# Side-chain replacements in a nanobody against NifX

The target is the nitrogen fixation protein NifX from Nostocales.

Target sequence: MKVAFTTSDGTHIDTHFGVAKEIDVYEVTKDGFNFVETLTFEGDLEEATHEDKITPKMEAILDCKIVYVKAIGKPVGNKLIKQGITLVRAQEYDKIPDILHVLVQSLNGDAPPLLRKALSEENKELVYAYDEE

Starting nanobody, numbered sequentially along the chain: QVQLVESGGGLVQAGGSLRLSCAASGSISRILNMGWYRQAPGKQRELVAVIRFTGSTRYADSVEGRSTISSDNAKNTVYLQLSSLKPEDTAVYYCNAFATIDSSTGKVAEYWGQGTQVTVSS

In silico complex, binder last:
């Protein structure tokens, strides 16, 4: 499965989806995880430019099963959830390598209870919680 | 295998400067990011600075404006220049690398150095 992370340092999930300039994509299987690519997006989103920089960003990750963000706006988050994407809010100290290892464990049936909850379709509440900060 | 070796730590007076370096050796296909973390006694390890293969850099708020991270890709080496050092910067500084180890599969691994002590006296 493909998993995406909004990150500025390749290690922490430290950016809001709307302003993220880089999104790292990994392939996760029962055998491990592999780096696929870093998606890059131009500049900060500017309402005065008349450009929709959010739609191309959403389209670039539609093949991802899980998307990790620091935060995301409710309208964009709802669109991603409607596309079948599991959105997960990262904790302050979460590291991408650690999450990837736990995801591999989950695929082998060793997932912690909280991660099993996050991977199920019952995790729609996680996106709502991010919007409330 | 891969090893990260830090150097450039030591004792410095407040207001001084240090340059840390970290060299990666071994079977590395491509470095995705390299950077520096630090751990003061009784505290958790925290990010200081990172540089990505895309050229992007990130700094912790505590060192922004007085630190510069750079890389020499030919030597698989990253440098951290710290200036205007404060006693609060006293910590063990660890090099970190996240790299592809097999270009055909994209397999990745994370590596840590053993750390170098930086002590800032008042």
């Amino acid at each position: 499965m493909k998993v995406a992370f909004t990150t500025s340092d390749g290690t922490h999930i430290d950016t809001h989806f709307g302003v993220a300039k880089e999104i790292d994509v990994y392939e996760v299987t029962k055998d491990g995880f592999n780096f696929v690519e870093t998606l890059t997006f131009e500049g900060d989103l500017e309402e005065a430019t008349h450009e929709d920089k959010i739609t191309p960003k959403m389209e670039a990750i539609l093949d991802c099963k899980i998307v990790y963000v620091k935060a995301i706006g409710k309208p964009v988050g709802n669109k991603l959830i409607k596309q079948g994407i599991t959105l997960v809010r990262a904790q302050e100290y979460d590291k991408i390598p650690d999450i990837l290892h736990v995801l591999v464990q989950s695929l082998n049936g060793d997932a912690p209870p909280l991660l099993r909850k996050a991977l199920s379709e019952e995790n729609k509440e996680l996106v709502y919680a991010y919007d409330e900060e | 295998q891969v090893q990260l070796v830090e150097s450039g730590g030591g004792l410095v007076q407040a207001g001084g400067s240090l340059r840390l370096s970290c060299a990666a050796s071994g079977s590395i296909s491509r470095i995705l990011n390299m950077g520096w973390y630090r751990q003061a006694p009784g505290k958790q390890r925290e990010l200081v600075a990172v540089i990505r293969f895309t050229g992007s850099t990130r700094y912790a708020d505590s060192v922004e404006g007085r630190s510069t991270i750079s890389s020499d890709n030919a030597k698989n080496t990253v440098y951290l220049q710290l200036s205007s050092l404060k006693p609060e910067d006293t910590a063990v500084y660890y090099c970190n690398a996240f790299a592809t180890i097999d270009s055909s599969t994209g397999k990745v691994a994370e590596y840590w150095g053993q750390g170098t002590q930086v002590t800032v006296s008042s």

All structures and changes in binding described here are predictions, not measurements.

## Asn33Val

With Asn33Val, the binder is predicted to hold the target far more firmly. Asn33, in CDR1, only grazes the target's Asp9-Gly10-Thr11 loop, whereas valine settles against Gly10. A compact nonpolar group plausibly suits the backbone that glycine leaves exposed.

In CDR3, Phe98 gains contact with target Leu100, and Val108 forms a backbone hydrogen bond with target Phe33. Binder Thr54 loses its hydrogen bond to target Glu22. This mutant becomes the current lead.

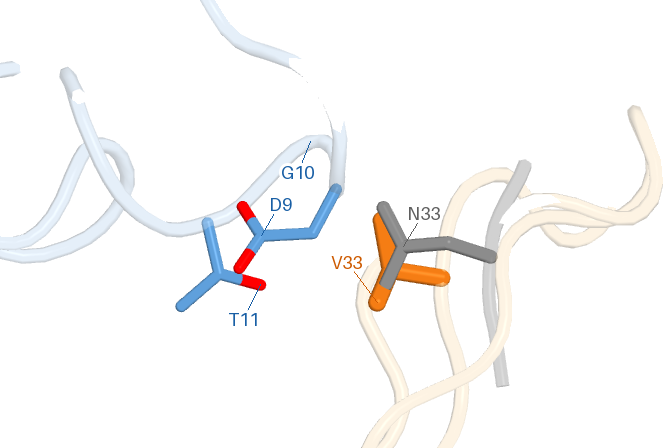
Asn33Val beside target Asp9, Gly10 and Thr11, with the old side chain gray, the new one orange and target residues blue. Dashes in these pictures mark polar contacts in a single prediction; the discussion ignores those that don't recur across predictions.

## Arg58His and Gly106Asn

If Arg58His and Gly106Asn are made, binding is likely to be better. In CDR2, His58 still rests against target Asp9 and His12, but gives up arginine's salt bridges to Asp9 and Asp14 and its hydrogen bond to His12.

In CDR3, Asn106 keeps glycine's backbone hydrogen bond with target Phe35, adds another through its side chain and nestles against that residue. This may outweigh the lost salt bridges, though neither replacement is tested alone. Both join the current lead.

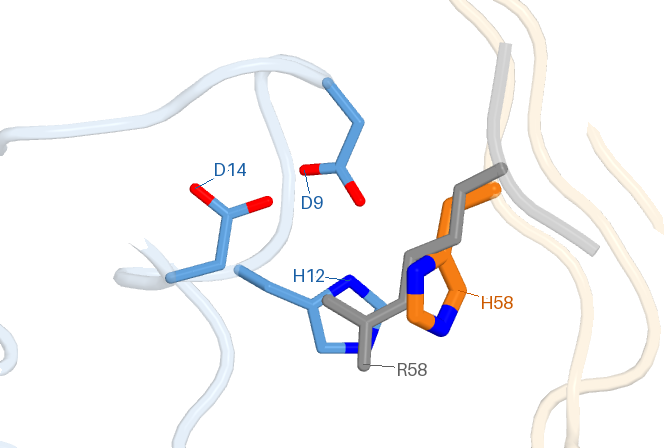
Arg58His with target Asp9, His12 and Asp14.

## His58Tyr

Here is the call for His58Tyr: predicted binding is sharply down. Tyrosine touches the same target residues as histidine, Asp9 and His12. Elsewhere, binder Arg52 gains contact with target Gly10, while binder Thr105 loses a backbone hydrogen bond to target Asn34. These small shifts do not explain so large a drop. His58 stays.

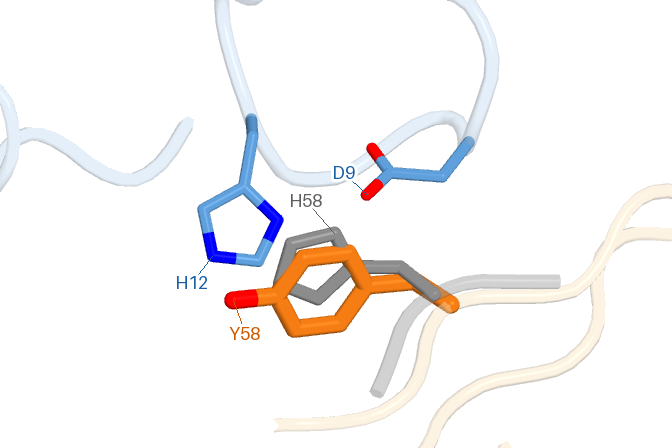
His58Tyr with target Asp9 and His12.

## Arg52Thr and Asn106Tyr

With Arg52Thr and Asn106Tyr, the binder is expected to hold the target much less firmly, and no reliable bound arrangement emerges. Arg52, in CDR2, forms salt bridges with target Glu22 and Asp24, which short, neutral threonine cannot reproduce. Tyrosine at 106 removes the amide that bonds to the backbone of target Phe35. Either loss could be responsible, and the current lead is unchanged.

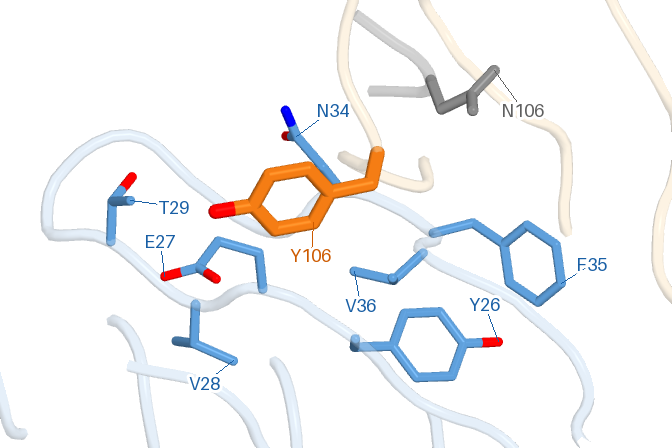
Asn106Tyr laid onto the earlier design's pose, near target Tyr26, Asn34, Phe35 and Val36.

## Ser103Ala and Lys107Leu

If Ser103Ala and Lys107Leu are made, binding is likely to be comparable. CDR3 position 103 has no lasting target contact as either serine or alanine. Lys107 merely brushes target Asp31, Phe33 and Asn34, and leucine brushes the last two. Both side chains seem peripheral, and neither replacement is kept.

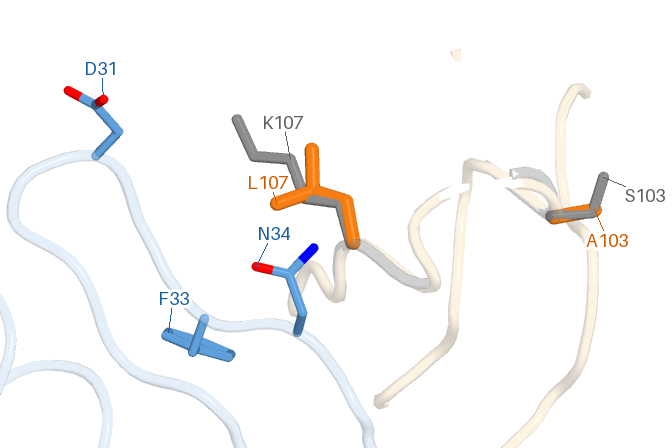
Lys107Leu and Ser103Ala, with target Asp31, Phe33 and Asn34.

## Val33Lys and Lys107Tyr

The computed call for Val33Lys and Lys107Tyr is that binding falls steeply, with no trustworthy model of the complex. Lysine puts a long, charged chain where valine fits against target Gly10. Since position 107 makes only glancing contacts, Val33Lys is the likelier cause, although the bulky tyrosine may contribute. Both are dropped.

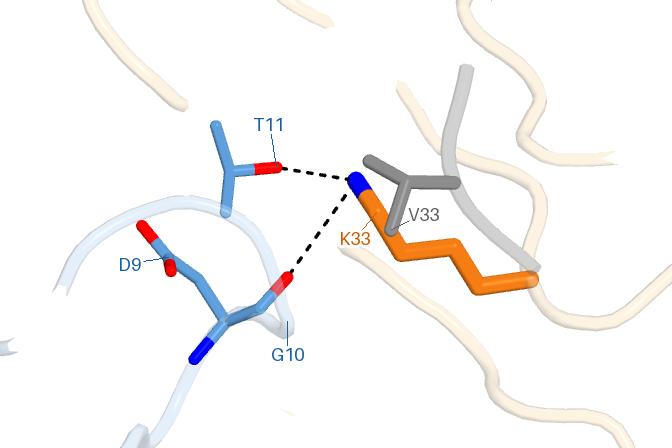
Val33Lys beside target Asp9, Gly10 and Thr11.

## Arg30Pro and Phe98His

With Arg30Pro and Phe98His, the predicted hold on the target is far weaker, and the binder's placement becomes uncertain. In the current lead, Phe98 lies against target Tyr26, Phe33, Pro97 and Leu100, a hydrophobic patch that probably suits a smaller, polar histidine less well. Arg30 hardly reaches target Phe35, but proline could distort CDR1, so the blame cannot be assigned. Neither carries forward.

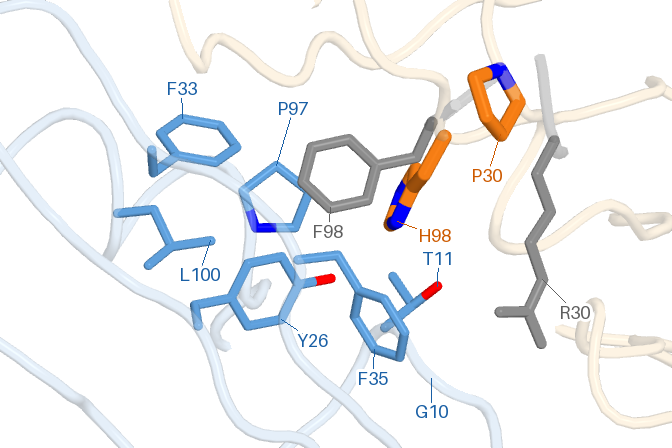
Phe98His and Arg30Pro, with target residues including Tyr26, Phe33, Phe35, Pro97 and Leu100.

## Asn106Tyr and Val108Ile

If Asn106Tyr and Val108Ile are made, binding is likely to be much poorer, and the model finds no convincing fit. Asn106 and Val108 normally hydrogen-bond to the backbone of the target's Phe33-to-Phe35 strand, with valine touching all three residues. Larger side chains might crowd this pairing. Both mutants containing Tyr106 fare badly, which casts suspicion on it without clearing isoleucine. The current lead stands.

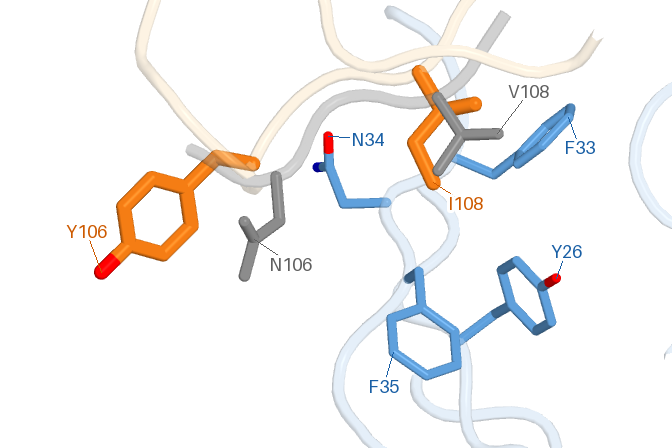
Val108Ile and Asn106Tyr, with target Tyr26, Phe33, Asn34 and Phe35.

## Ser56Ala and Phe98Lys

For Ser56Ala and Phe98Lys, the call is a large drop in predicted binding, without a dependable pose. Ser56, in CDR2, only skims target Ser8 and Glu22, so alanine seems to remove little. Lysine at 98 probably matters more, as it trades an aromatic ring for a charge at the target's hydrophobic patch. The pair is discarded.

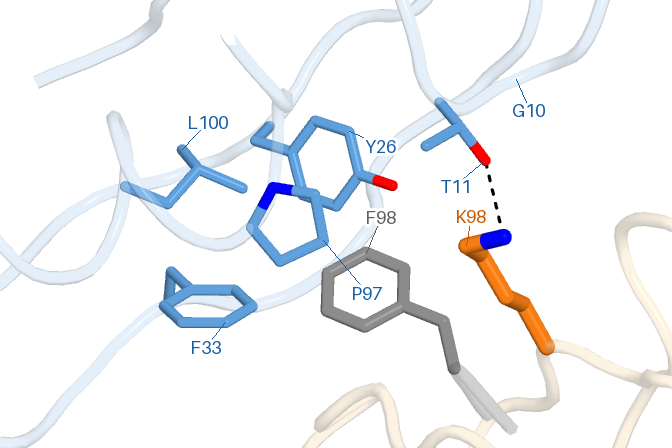
Phe98Lys, with target residues including Tyr26, Phe33, Pro97 and Leu100.

## Leu32Ile and Phe98Gly

With Leu32Ile and Phe98Gly, the binder is predicted to grip far less firmly, and its position is unresolved. Isoleucine changes the branching of a CDR1 side chain that leans on target Phe35, while glycine deletes the Phe98 ring altogether. Every mutant lacking that ring does badly, suggesting it is an anchor, though each carries a second replacement. Leu32 and Phe98 stay.

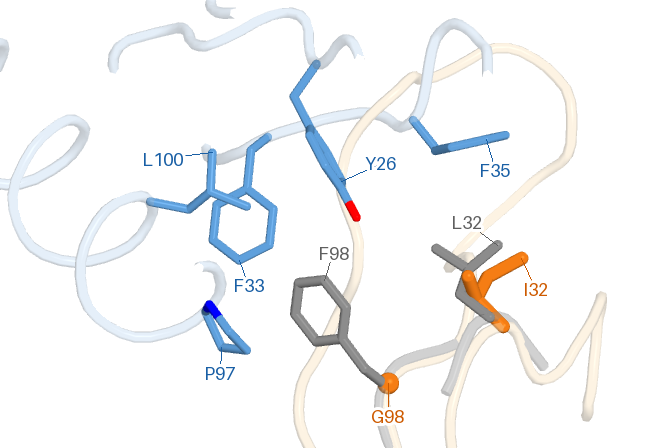
Phe98Gly and Leu32Ile laid onto the earlier design's pose, with target Tyr26, Phe33, Phe35, Pro97 and Leu100.

## Val33Leu and Thr100Leu

If Val33Leu and Thr100Leu are made, expected binding is far poorer, and no credible complex appears. Leucine is nonpolar like valine but reaches farther, so it may not fit against target Gly10. That would agree with the Lys33 mutant. However, leucine also replaces CDR3's Thr100, which sits at the edge of target Phe35, and could be disruptive there. Neither is adopted.

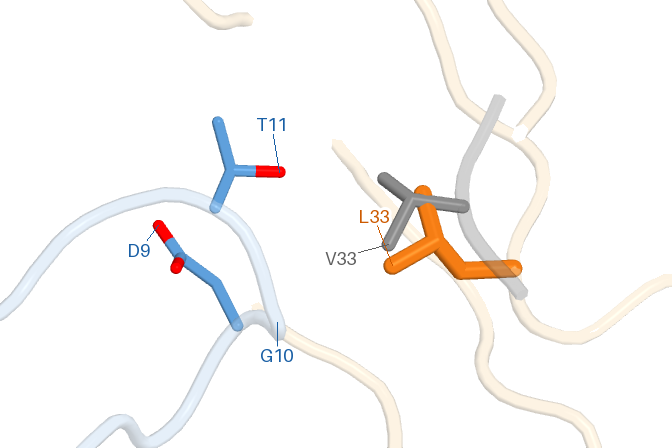
Val33Leu beside target Asp9, Gly10 and Thr11.

## Ser56Arg and Thr100Ile

Here is the call for Ser56Arg and Thr100Ile: computed binding is up. Arg56 makes only a faint contact with target Ser8 and forms no salt bridge. Isoleucine keeps threonine's branching near the backbone but offers more nonpolar surface, turning a marginal contact with target Phe35 into real packing. That looks like the source of the gain, though the pairing prevents proof. Both enter the current lead.

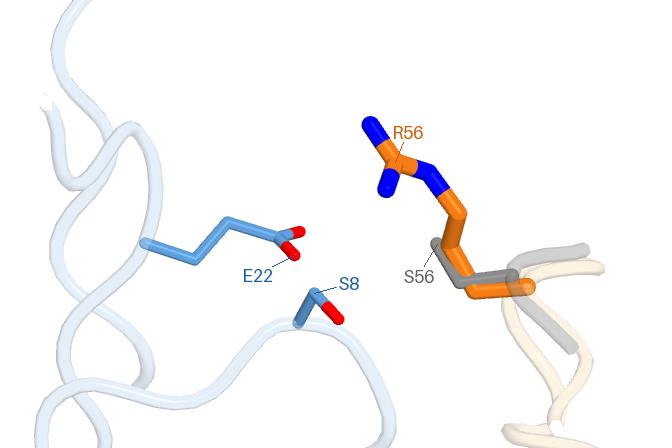
Ser56Arg with target Ser8 and Glu22.

## Phe53His

With Phe53His, the binder is modelled as holding the target less firmly. Phe53, in CDR2, has no consistent target contact in the current lead, while histidine gains a hydrogen bond to target Thr38.

Elsewhere, binder Glu110 gains a salt bridge to target Lys95, but Leu47, His58 and Thr105 lose contacts with target Lys95, His12 and Asn34, respectively. The new bonds may come at the price of a shifted overall fit. Phe53 stays.

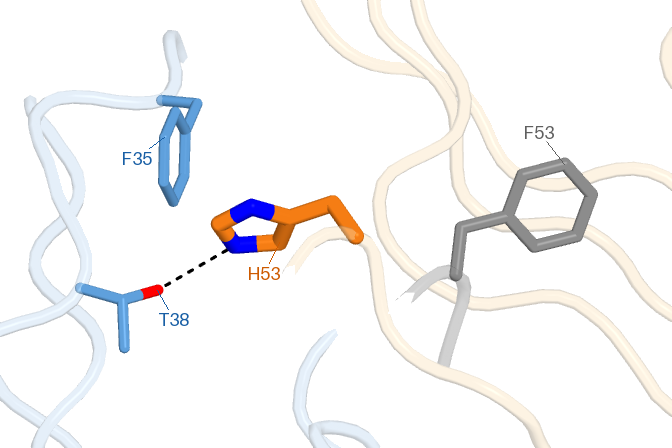
Phe53His with target Phe35 and Thr38.

## Phe53His and His58Tyr

If Phe53His and His58Tyr are made together, binding is likely to be poorer. His53 again bonds to target Thr38, while Tyr58 touches target Asp9 but loses His12. Binder Leu47 and Thr105 lose the same contacts as before, and Asn106 no longer rests against target Phe35. Two individually unfavorable replacements do not rescue each other, and the current lead remains.

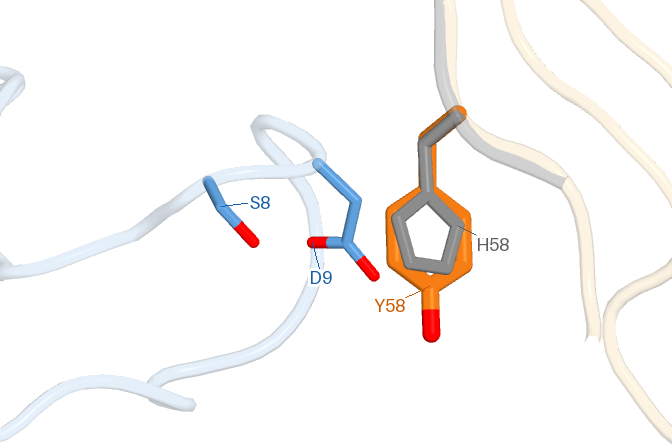
His58Tyr near target Ser8 and Asp9, with the old binder laid onto the new pose.

## Ile100Ser

The call for Ile100Ser is that predicted binding is far down. Small, polar serine loses isoleucine's contact with target Phe35. Binder Asn106 also loses its packing and side-chain hydrogen bond there, and Val108 loses contact with target Asn34. Binder Arg30 now meets Phe35, apparently without compensating. This single replacement suggests that Ile100 both covers the ring and steadies the rest of CDR3, so isoleucine stays.

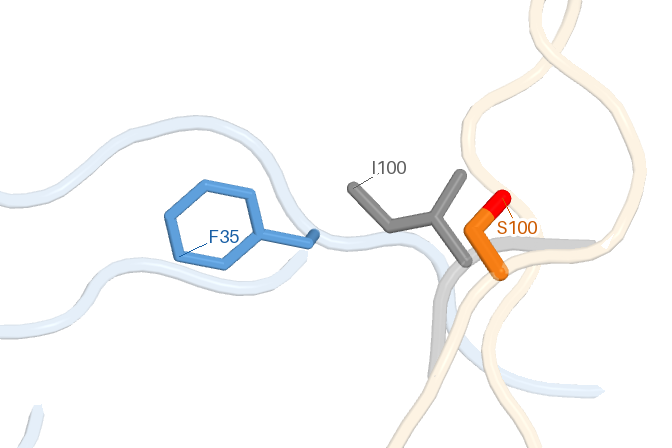
Ile100Ser with target Phe35.

## Arg56Asn and His58Phe

With Arg56Asn and His58Phe, the binder is predicted to hold the target about as firmly. Asn56 adds hydrogen bonds to target Glu22 and the backbone of Ser8, while Phe58 keeps histidine's contacts with target Asp9 and His12. The new bonds may be worth little in competition with water, or may offset a cost of phenylalanine. Neither replacement is kept.

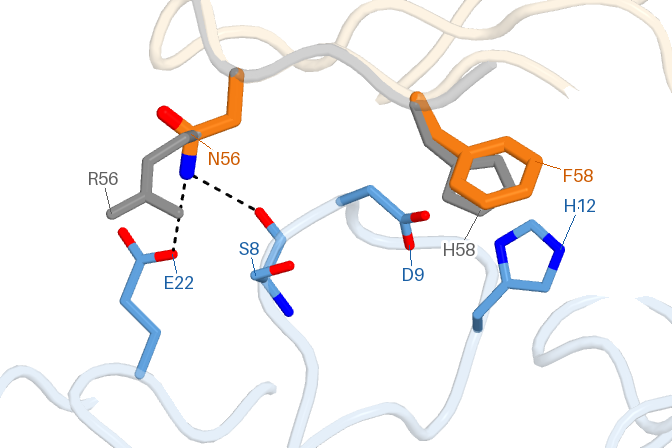
His58Phe and Arg56Asn, with target Ser8, Asp9, His12 and Glu22.

## What NifX wants from a binder

The best design carries Asn33Val, Ser56Arg, Arg58His, Thr100Ile and Gly106Asn. Its interface is confidently modelled, and it is predicted to bind far better than the starting nanobody.

Final sequence: QVQLVESGGGLVQAGGSLRLSCAASGSISRILVMGWYRQAPGKQRELVAVIRFTGRTHYADSVEGRSTISSDNAKNTVYLQLSSLKPEDTAVYYCNAFAIIDSSTNKVAEYWGQGTQVTVSS

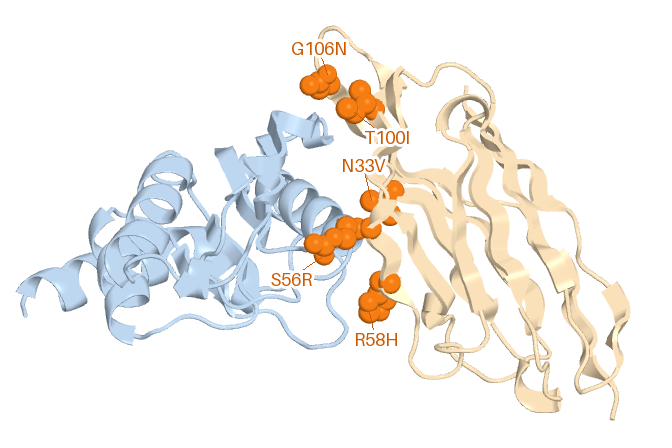
The final complex, with the target pale blue, the binder pale orange and side chains that differ from the start as orange spheres.

The predictions favor nonpolar cover for the target's hydrophobic surface: binder Phe98 against Tyr26, Phe33, Pro97 and Leu100, and binder Leu32 and Ile100 against Phe35. Alongside these, the binder's modestly sized Asn106 and Val108 hydrogen-bond to the backbone of the target's Phe33-to-Phe35 strand.

On the acidic side, they favor a compact valine at binder position 33 against target Gly10, histidine at 58 against Asp9 and His12, and a long, positive Arg52 reaching Glu22 and Asp24. Binder positions 56, 103 and 107 look more forgiving.

The clearest replacements to avoid are serine at 100, tyrosine at 58 and histidine at 53. Paired replacements also caution against longer side chains at 33, tyrosine at 106 and losing Phe98 or Arg52. In these predictions, an added hydrogen bond is no guarantee of a gain, while the better designs tend to add close packing.